# Exploring nanobody substitutions against an archaeal transcriptional regulator

The target is a transcriptional regulator from Archaea, or possibly one domain of it.

Target sequence: MLKRHIIVLRKVMDSGPIGIMKLSMETKIPDHQVRYSLRVLEQQGLITPTTQGAVASKSAHEAHSGFNTEFGKIREMMTDIEETGSE

Starting nanobody, numbered sequentially along the chain: QVQLVESGGGLVRTGGSLRLSCAASGSTFSFKVMKWYRQAPGLQREWIATIFKKYPPIYASSVEGRFTGSRENEETVYLYLNNLEPEDTAVYYCEVYDIKNSRFYWGQGTQVTVSS

Co-folded model of the target and the binder:
Amino acid sequence: MLKRHIIVLRKVMDSGPIGIMKLSMETKIPDHQVRYSLRVLEQQGLITPTTQGAVASKSAHEAHSGFNTEFGKIREMMTDIEETGSE
Amino acid sequence: QVQLVESGGGLVRTGGSLRLSCAASGSTFSFKVMKWYRQAPGLQREWIATIFKKYPPIYASSVEGRFTGSRENEETVYLYLNNLEPEDTAVYYCEVYDIKNSRFYWGQGTQVTVSS
Repeated sequence: MLKRHIIVLRKVMDSGPIGIMKLSMETKIPDHQVRYSLRVLEQQGLITPTTQGAVASKSAHEAHSGFNTEFGKIREMMTDIEETGSE
Repeated sequence: QVQLVESGGGLVRTGGSLRLSCAASGSTFSFKVMKWYRQAPGLQREWIATIFKKYPPIYASSVEGRFTGSRENEETVYLYLNNLEPEDTAVYYCEVYDIKNSRFYWGQGTQVTVSS
């Protein structure tokens, strides 16, 4: 589900560097689903893995510009991503 | 309650430099991430830098190599603006995420004006 990937990305942007366990705890998303979302986000160039956890890339920040945190451009970039049977 | 105050803006000539500061007051909690944004007249706000506690700062492509962010202490972050251009004219804002309270705070902004 596109919504899950955006939830994970938002948390990484606000709290990174952040690891899978802390992401899972704070988003209430199971850790294996968090790991999958991070892989998808990395493939889209929206996060970078580091030894301290995931960090949002400059591309993610530039696409999410402004205080009124509209994810419109990020949603457009991820529109073709579908997860059948996932939340 | 947390308040953020940006300061250090002013009028400079093209090629000039400024140091902006973002100071939190009324708080004893630590900020992990502090972001800088700017807004020029008639344009959308633009992210320009993210200053971390334990990771090197990251910058928007428009300012990379010219702007440098640093963390002075748990309550104050600086943004050094070098080699300024007229296109850098904007109100500069800082934003923090308070992990403890799961809440964002931002300040009123500081004006930077770059003349030809």

All structures and effects on binding described here are computed predictions, not measurements.

## Trial 1

What does T50->S + Y55->R + I58->L do to the nanobody's CDR2? In the starting design, the first parent sequence, binder T50 and I58 rest against target H61, while Y55 lies on target P17, T50 and V55.

The modelled interface deteriorates. The variant cannot be placed reliably on the target, so its contacts are unknown. A charged arginine may be a poor replacement for a ring on this largely nonpolar patch, but the substitutions cannot be judged separately.

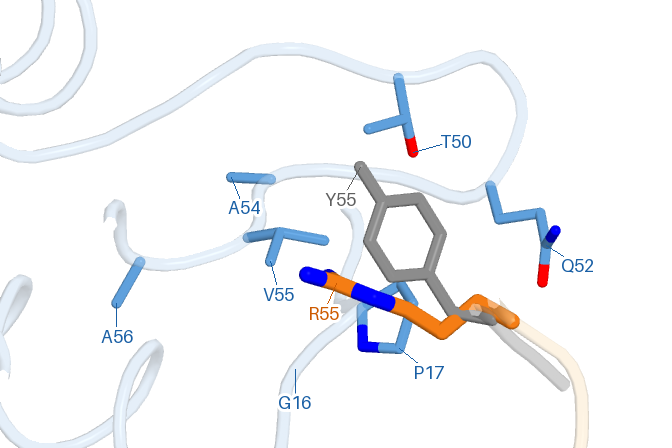
Y55->R, laid onto the parent's pose, with the old side chain gray, the new one orange and target residues including P17, T50 and V55 blue. Here and below, any dashes link polar atoms that lie close in one sampled model; the text goes by what most predictions agree on, which may be fewer bonds.

## Trial 2

How does the nanobody fare with T50->G + K54->R + Y55->M? Its T50 touches target H61, K54 makes a backbone hydrogen bond with target Q52, and Y55 covers target P17, T50 and V55.

It is a poorer predicted binder, with no dependable bound arrangement. Glycine may loosen the strand, and methionine, though hydrophobic, lacks tyrosine's flat face.

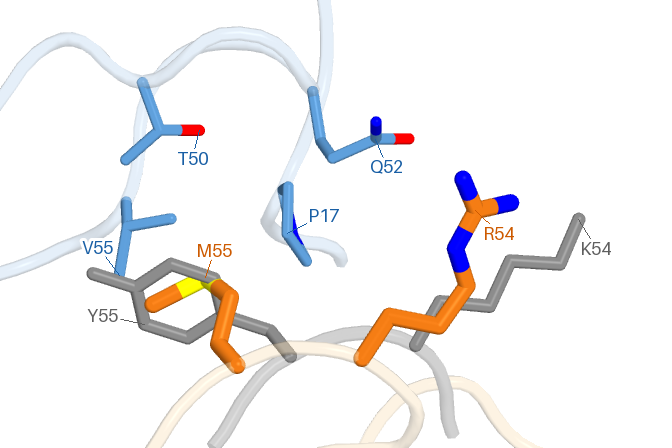
Y55->M and K54->R beside target P17, T50, Q52 and V55.

## Trial 3

What follows from K32->N + F52->Y + F104->N, one substitution in each CDR? K32 touches target S15 and hydrogen-bonds to the backbone of S15 and P17. F52 sits against target G16 and V55, and F104 against target D14.

Predicted binding is greatly improved, and this variant becomes the parent sequence. N32 keeps the bond to target S15, Y52 adds contact with target P17, and N104 only grazes target D14 and N68. Elsewhere, binder Y97 gains a hydrogen bond to target K11, while framework Y37 and Y93 leave target F67. Fuller coverage of the proline and removal of a greasy ring from beside an aspartate could both help, though neither is tested alone.

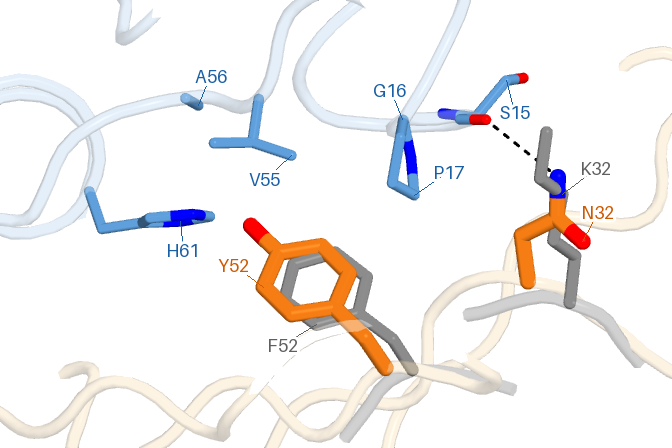
F52->Y and K32->N with target S15, G16, P17 and V55.

## Trial 4

What is the effect of T50->L + Y52->K + Y55->F? Binder T50 meets target H61, and both tyrosines lie on target P17 and V55, with Y52 also reaching target G16.

The modelled interaction gets much weaker, and no trustworthy pose emerges. One plausible cause is that lysine brings a charge where a ring covered nonpolar surface.

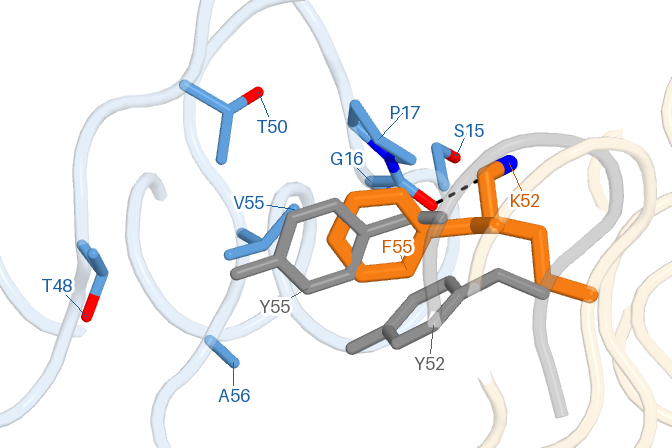
Y52->K and Y55->F near target G16, P17, T50 and V55.

## Trial 5

How does Y52->W + K54->R + Y97->I compare with the parent sequence? Y52 covers target G16, P17 and V55, and K54 has its backbone bond with target Q52. In CDR3, Y97 hydrogen-bonds to target K11 and leans on target D14.

This variant is expected to be a far weaker binder. Its placement is uncertain, but isoleucine cannot supply tyrosine's side-chain hydrogen bond, and tryptophan may be too bulky for position 52.

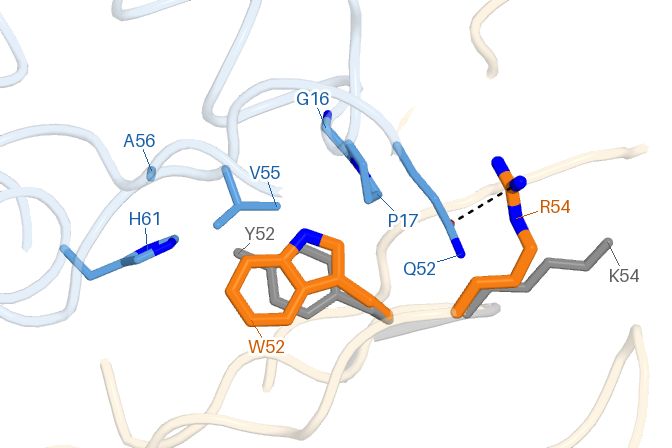
Y52->W and K54->R alongside target G16, P17, Q52 and V55.

## Trial 6

What happens with V33->K + K54->L + Y97->A? V33, in CDR1, contacts target D14 and S15. K54 has a backbone bond with target Q52, and Y97 engages target K11 and D14.

Predicted binding is sharply reduced, and the complex is too uncertain to inspect. Alanine removes both the ring and the hydroxyl of Y97, and any attraction between the new lysine and target D14 apparently fails to compensate.

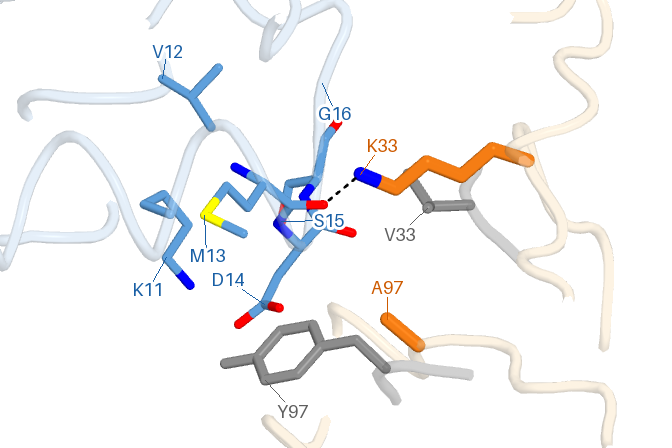
V33->K and Y97->A with target K11, D14 and S15.

## Trial 7

Where does Y52->N + K54->P + E95->R lead? Y52 rests on target G16, P17 and V55, K54 has the backbone bond with target Q52, and E95 in CDR3 has no consistent partner.

The modelled interface deteriorates severely. No reliable contacts are available to explain why, although asparagine offers less packing surface than tyrosine and proline could reshape CDR2.

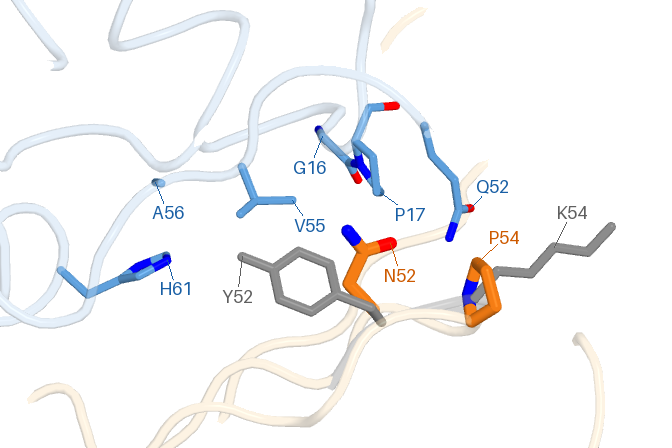
Y52->N and K54->P, laid onto the parent's pose, near target P17, Q52 and V55.

## Trial 8

What comes of V33->N + I58->L? V33 lies against target D14 and S15, and I58 against target H61.

The result is a much better predicted binder and is carried forward as the parent sequence. N33 hydrogen-bonds to the backbone of target D14 and G16, while L58 brushes target A56, S57, K58 and H61. Binder N32 gains packing on target S15 and a bond to the P17 backbone, and framework W47 adds a backbone bond with target S65. Binder T50 loses its packing on target H61, and K54 its bond with target Q52.

An amide can pair with exposed backbone groups as valine's side chain cannot. That makes N33 the likelier contributor, though the two substitutions are not separated here.

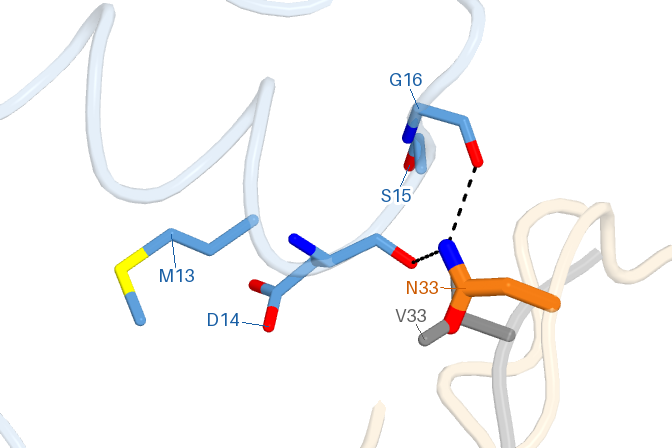
V33->N beside target M13, D14, S15 and G16.

## Trial 9

How does the interface respond to Y59->D + Y97->Q? Y59, in CDR2, only skims target K58, whereas Y97 bonds to target K11 and rests on D14.

The modelled interaction becomes far weaker. D59 makes a backbone bond with target K58, and Q97 bonds to target D14 and S15. However, the link to target K11 disappears, as do binder S61's bond to target K58 and I99's contact with target S15. The new hydrogen bonds seem a poor exchange for the ring and these contacts.

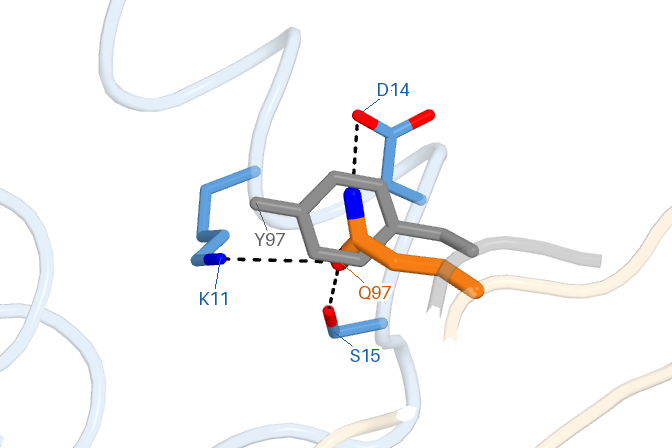
Y97->Q with target K11, D14 and S15.

## Trial 10

What does K54->E + S102->G, which includes a charge reversal, do? K54 now has only a glancing contact with target Q52, and S102 in CDR3 has no stable one.

Predicted binding is essentially unchanged, and the parent sequence stays. E54 still grazes target Q52 and G102 finds no partner, suggesting that both positions are peripheral.

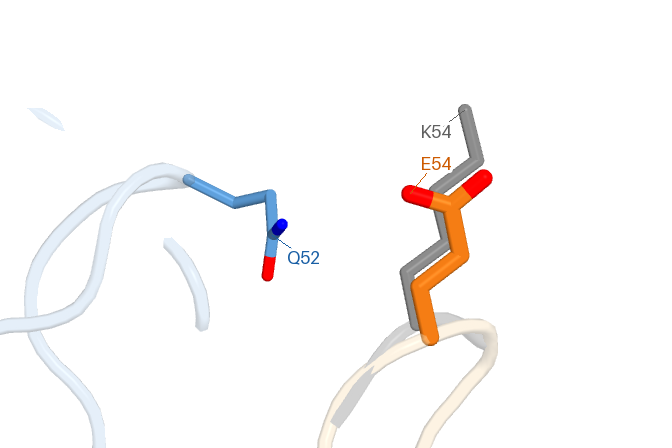
K54->E next to target Q52.

## Trial 11

What if CDR2 receives T50->Y + Y52->P + K54->P? Binder T50 and K54 lightly touch target H61 and Q52, respectively, while Y52 covers target G16, P17 and V55.

This is a much poorer predicted binder. Y50 lies on target H61 and bonds to the G16 backbone, P54 meets target Q52, and binder K35 gains a salt bridge with target D14. Yet P52 scarcely reaches target G16 and P17, and N32 loses its hold on target S15 and P17. Those losses probably outweigh the gains.

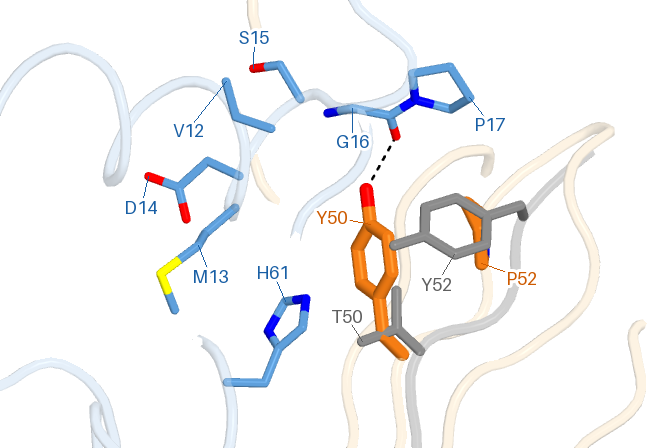
Y52->P and T50->Y near target G16, P17 and H61.

## Trial 12

How do the larger rings of T50->H + Y52->W + I99->F fare? Binder T50 grazes target H61, Y52 sits on target G16, P17 and V55, and I99 in CDR3 touches target S15.

Predicted binding is greatly reduced, with no credible bound pose. Crowding is a reasonable guess, since all three side chains grow.

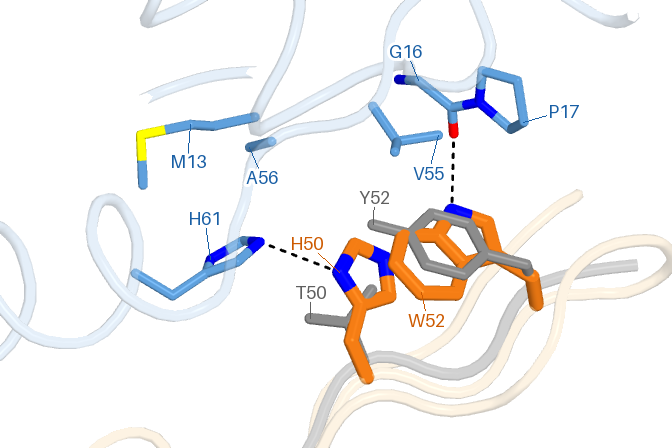
Y52->W and T50->H with target G16, P17, V55 and H61.

## Trial 13

What results from N32->Y + Y52->S + L58->Y? N32 bonds to the backbone of target S15 and P17, Y52 lies over target G16, P17 and V55, and L58 skims target A56 to K58 and H61.

The nanobody is expected to be a much weaker binder, and its position on the target is unresolved. Removing both an amide and a ring may leave the target's S15 to P17 segment poorly held.

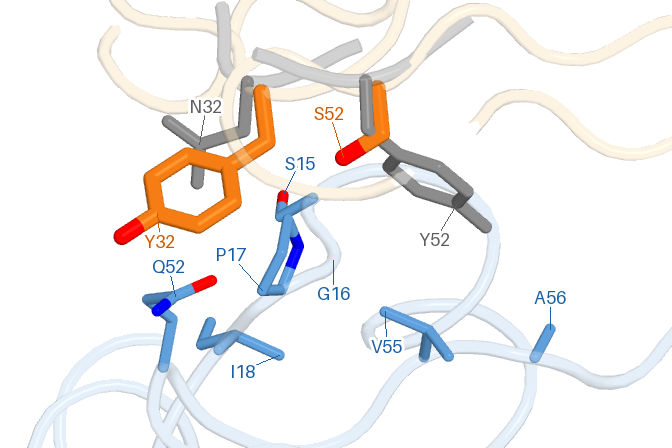
N32->Y and Y52->S, laid onto the parent's pose, beside target S15, G16, P17 and V55.

## Trial 14

What does Y52->R + N104->Y bring? Y52 contacts target G16, P17 and V55, while N104 just reaches target D14.

The modelled interface deteriorates sharply. R52 leaves the tyrosine's patch and merely brushes target A56. Y104 packs and hydrogen-bonds with target R10 and D14, and binder K35 trades its contacts with target M13 and H61 for a salt bridge with D14. As in trial 11, added polar contacts do not appear to replace the ring at 52.

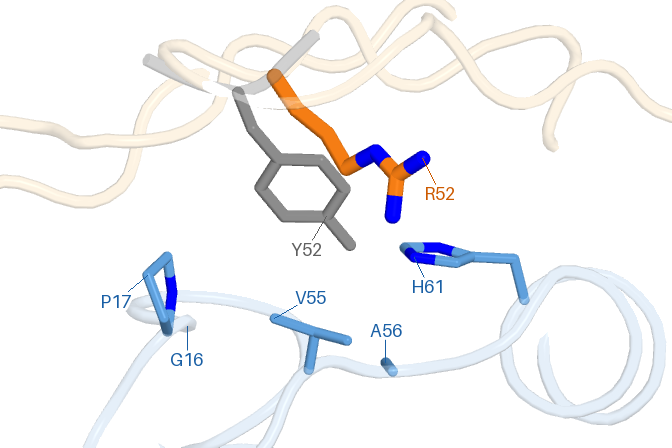
Y52->R among target G16, P17, V55 and A56.

## Trial 15

How does the more hydrophobic set T50->M + Y52->F + Y55->M perform? Binder T50 lightly touches target H61, Y52 covers target G16, P17 and V55, and Y55 rests on target T50 and V55.

The modelled interaction gets far weaker. No pose is certain enough to show why. The starting design docks with F52, so the methionines may share the responsibility.

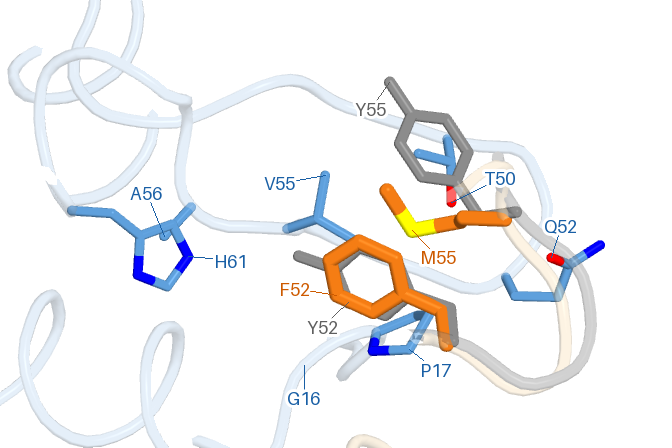
Y52->F and Y55->M, laid onto the parent's pose, with target P17, T50 and V55.

## Trial 16

What is the outcome of N33->G + Y52->F? N33 bonds to the backbone of target D14 and G16, and Y52 lies against target G16, P17 and V55.

Predicted binding is reduced. G33 makes no lasting contact, and F52 keeps target P17 and V55 but loses G16. Binder N32 shifts its packing from target S15 to P17, and K54 regains its backbone bond with target Q52. Losing the N33 hydrogen bonds is a likely cost, although the missing hydroxyl at 52 may also matter.

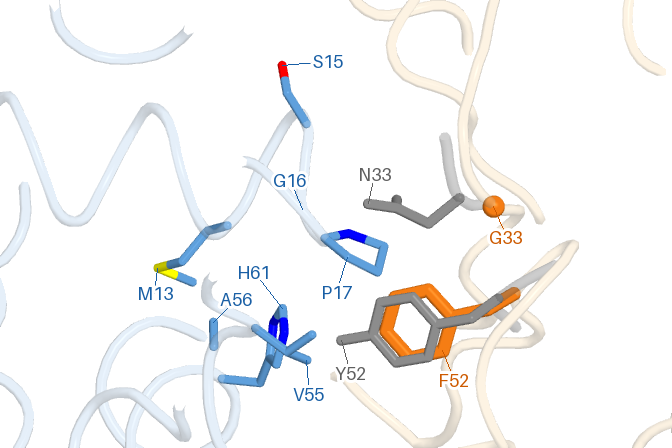
Y52->F and N33->G near target S15, G16, P17 and V55.

## Trial 17

What happens under L58->I + I99->V + N104->T? L58 brushes target A56 to K58 and H61, I99 rests on target S15, and N104 grazes target D14.

The modelled interaction is about as strong as before, so the parent sequence is kept. I58 makes the same light contacts, V99 skims target S15 and E26, and T104 has no regular partner. Binder A60 gains contact with target E62, while N32 loses its bond to target P17. These positions seem to tolerate modest changes, and the return to I58 supports N33 as the main source of the gain in trial 8.

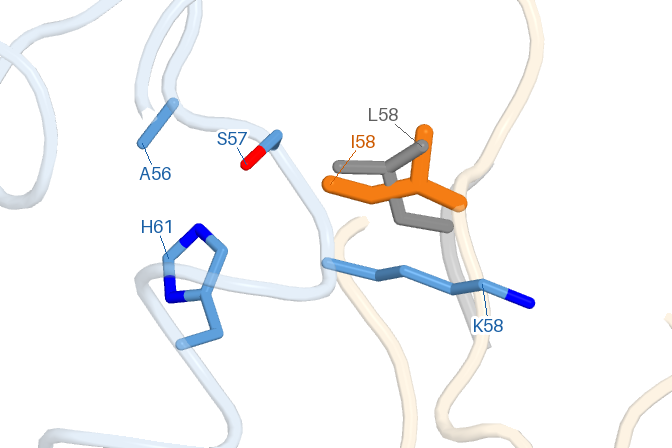
L58->I beside target A56, S57, K58 and H61.

## Trial 18

How does T50->E + Y55->F turn out? Binder T50 is in slight contact with target H61, and Y55 lies on target T50 and V55.

The variant is a poorer predicted binder. E50 hydrogen-bonds to target H61, F55 keeps the tyrosine's packing, and L58 settles against target S57, but Y52 loses target G16. The contacts do not clearly explain the decline, though partly burying a glutamate could cost more than its bond returns.

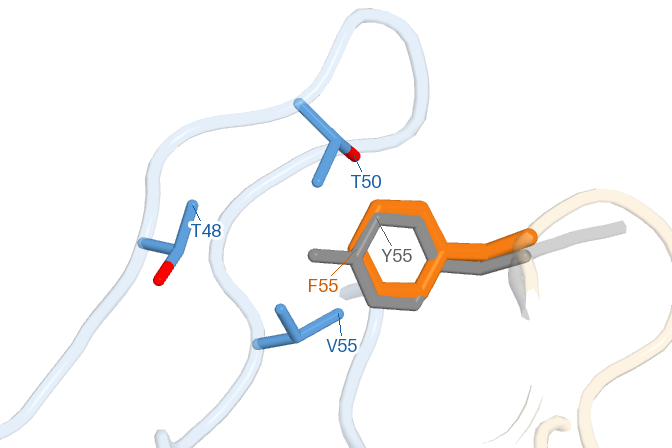
Y55->F with target T48, T50 and V55.

## The resulting design and the target's preferences

The best design overall comes from trial 8 and carries K32->N + V33->N + F52->Y + I58->L + F104->N. It is a far better predicted binder than the start, with an interface modelled at moderate confidence.

Final sequence: QVQLVESGGGLVRTGGSLRLSCAASGSTFSFNNMKWYRQAPGLQREWIATIYKKYPPLYASSVEGRFTGSRENEETVYLYLNNLEPEDTAVYYCEVYDIKNSRNYWGQGTQVTVSS

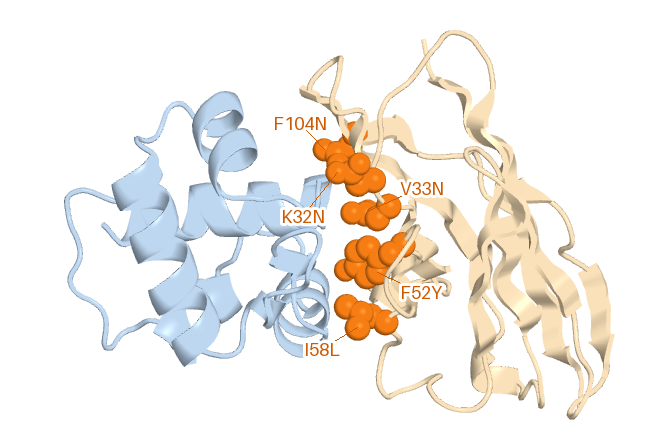
The whole final complex, with the target pale blue, the binder pale orange and side chains that differ from the start as orange spheres.

The predictions favor a binder that grips the target's D14 to P17 segment through its backbone and covers the neighboring nonpolar surface with rings. Small amides at binder positions 32 and 33 supply the hydrogen bonds. Tyrosine suits position 52, over target G16, P17 and V55, and position 55, over target T50 and V55. It also suits position 97, where it bonds to target K11 and lies on D14. Binder W47, S61 and E64 form a second contact area around target K58, H61 and E62, though no trial varies them.

There appears to be some freedom at binder positions 54 and 102, and room for conservative changes at 58, 99 and 104. The predictions disfavor variants that remove or enlarge the ring at 52, replace Y55 or Y97, strip the side chain from N33, or replace binder T50 despite its light contact. Each of these warnings rests on combined substitutions. Overall, the predictions favor keeping the central rings and backbone bonds over trading them for new polar contacts.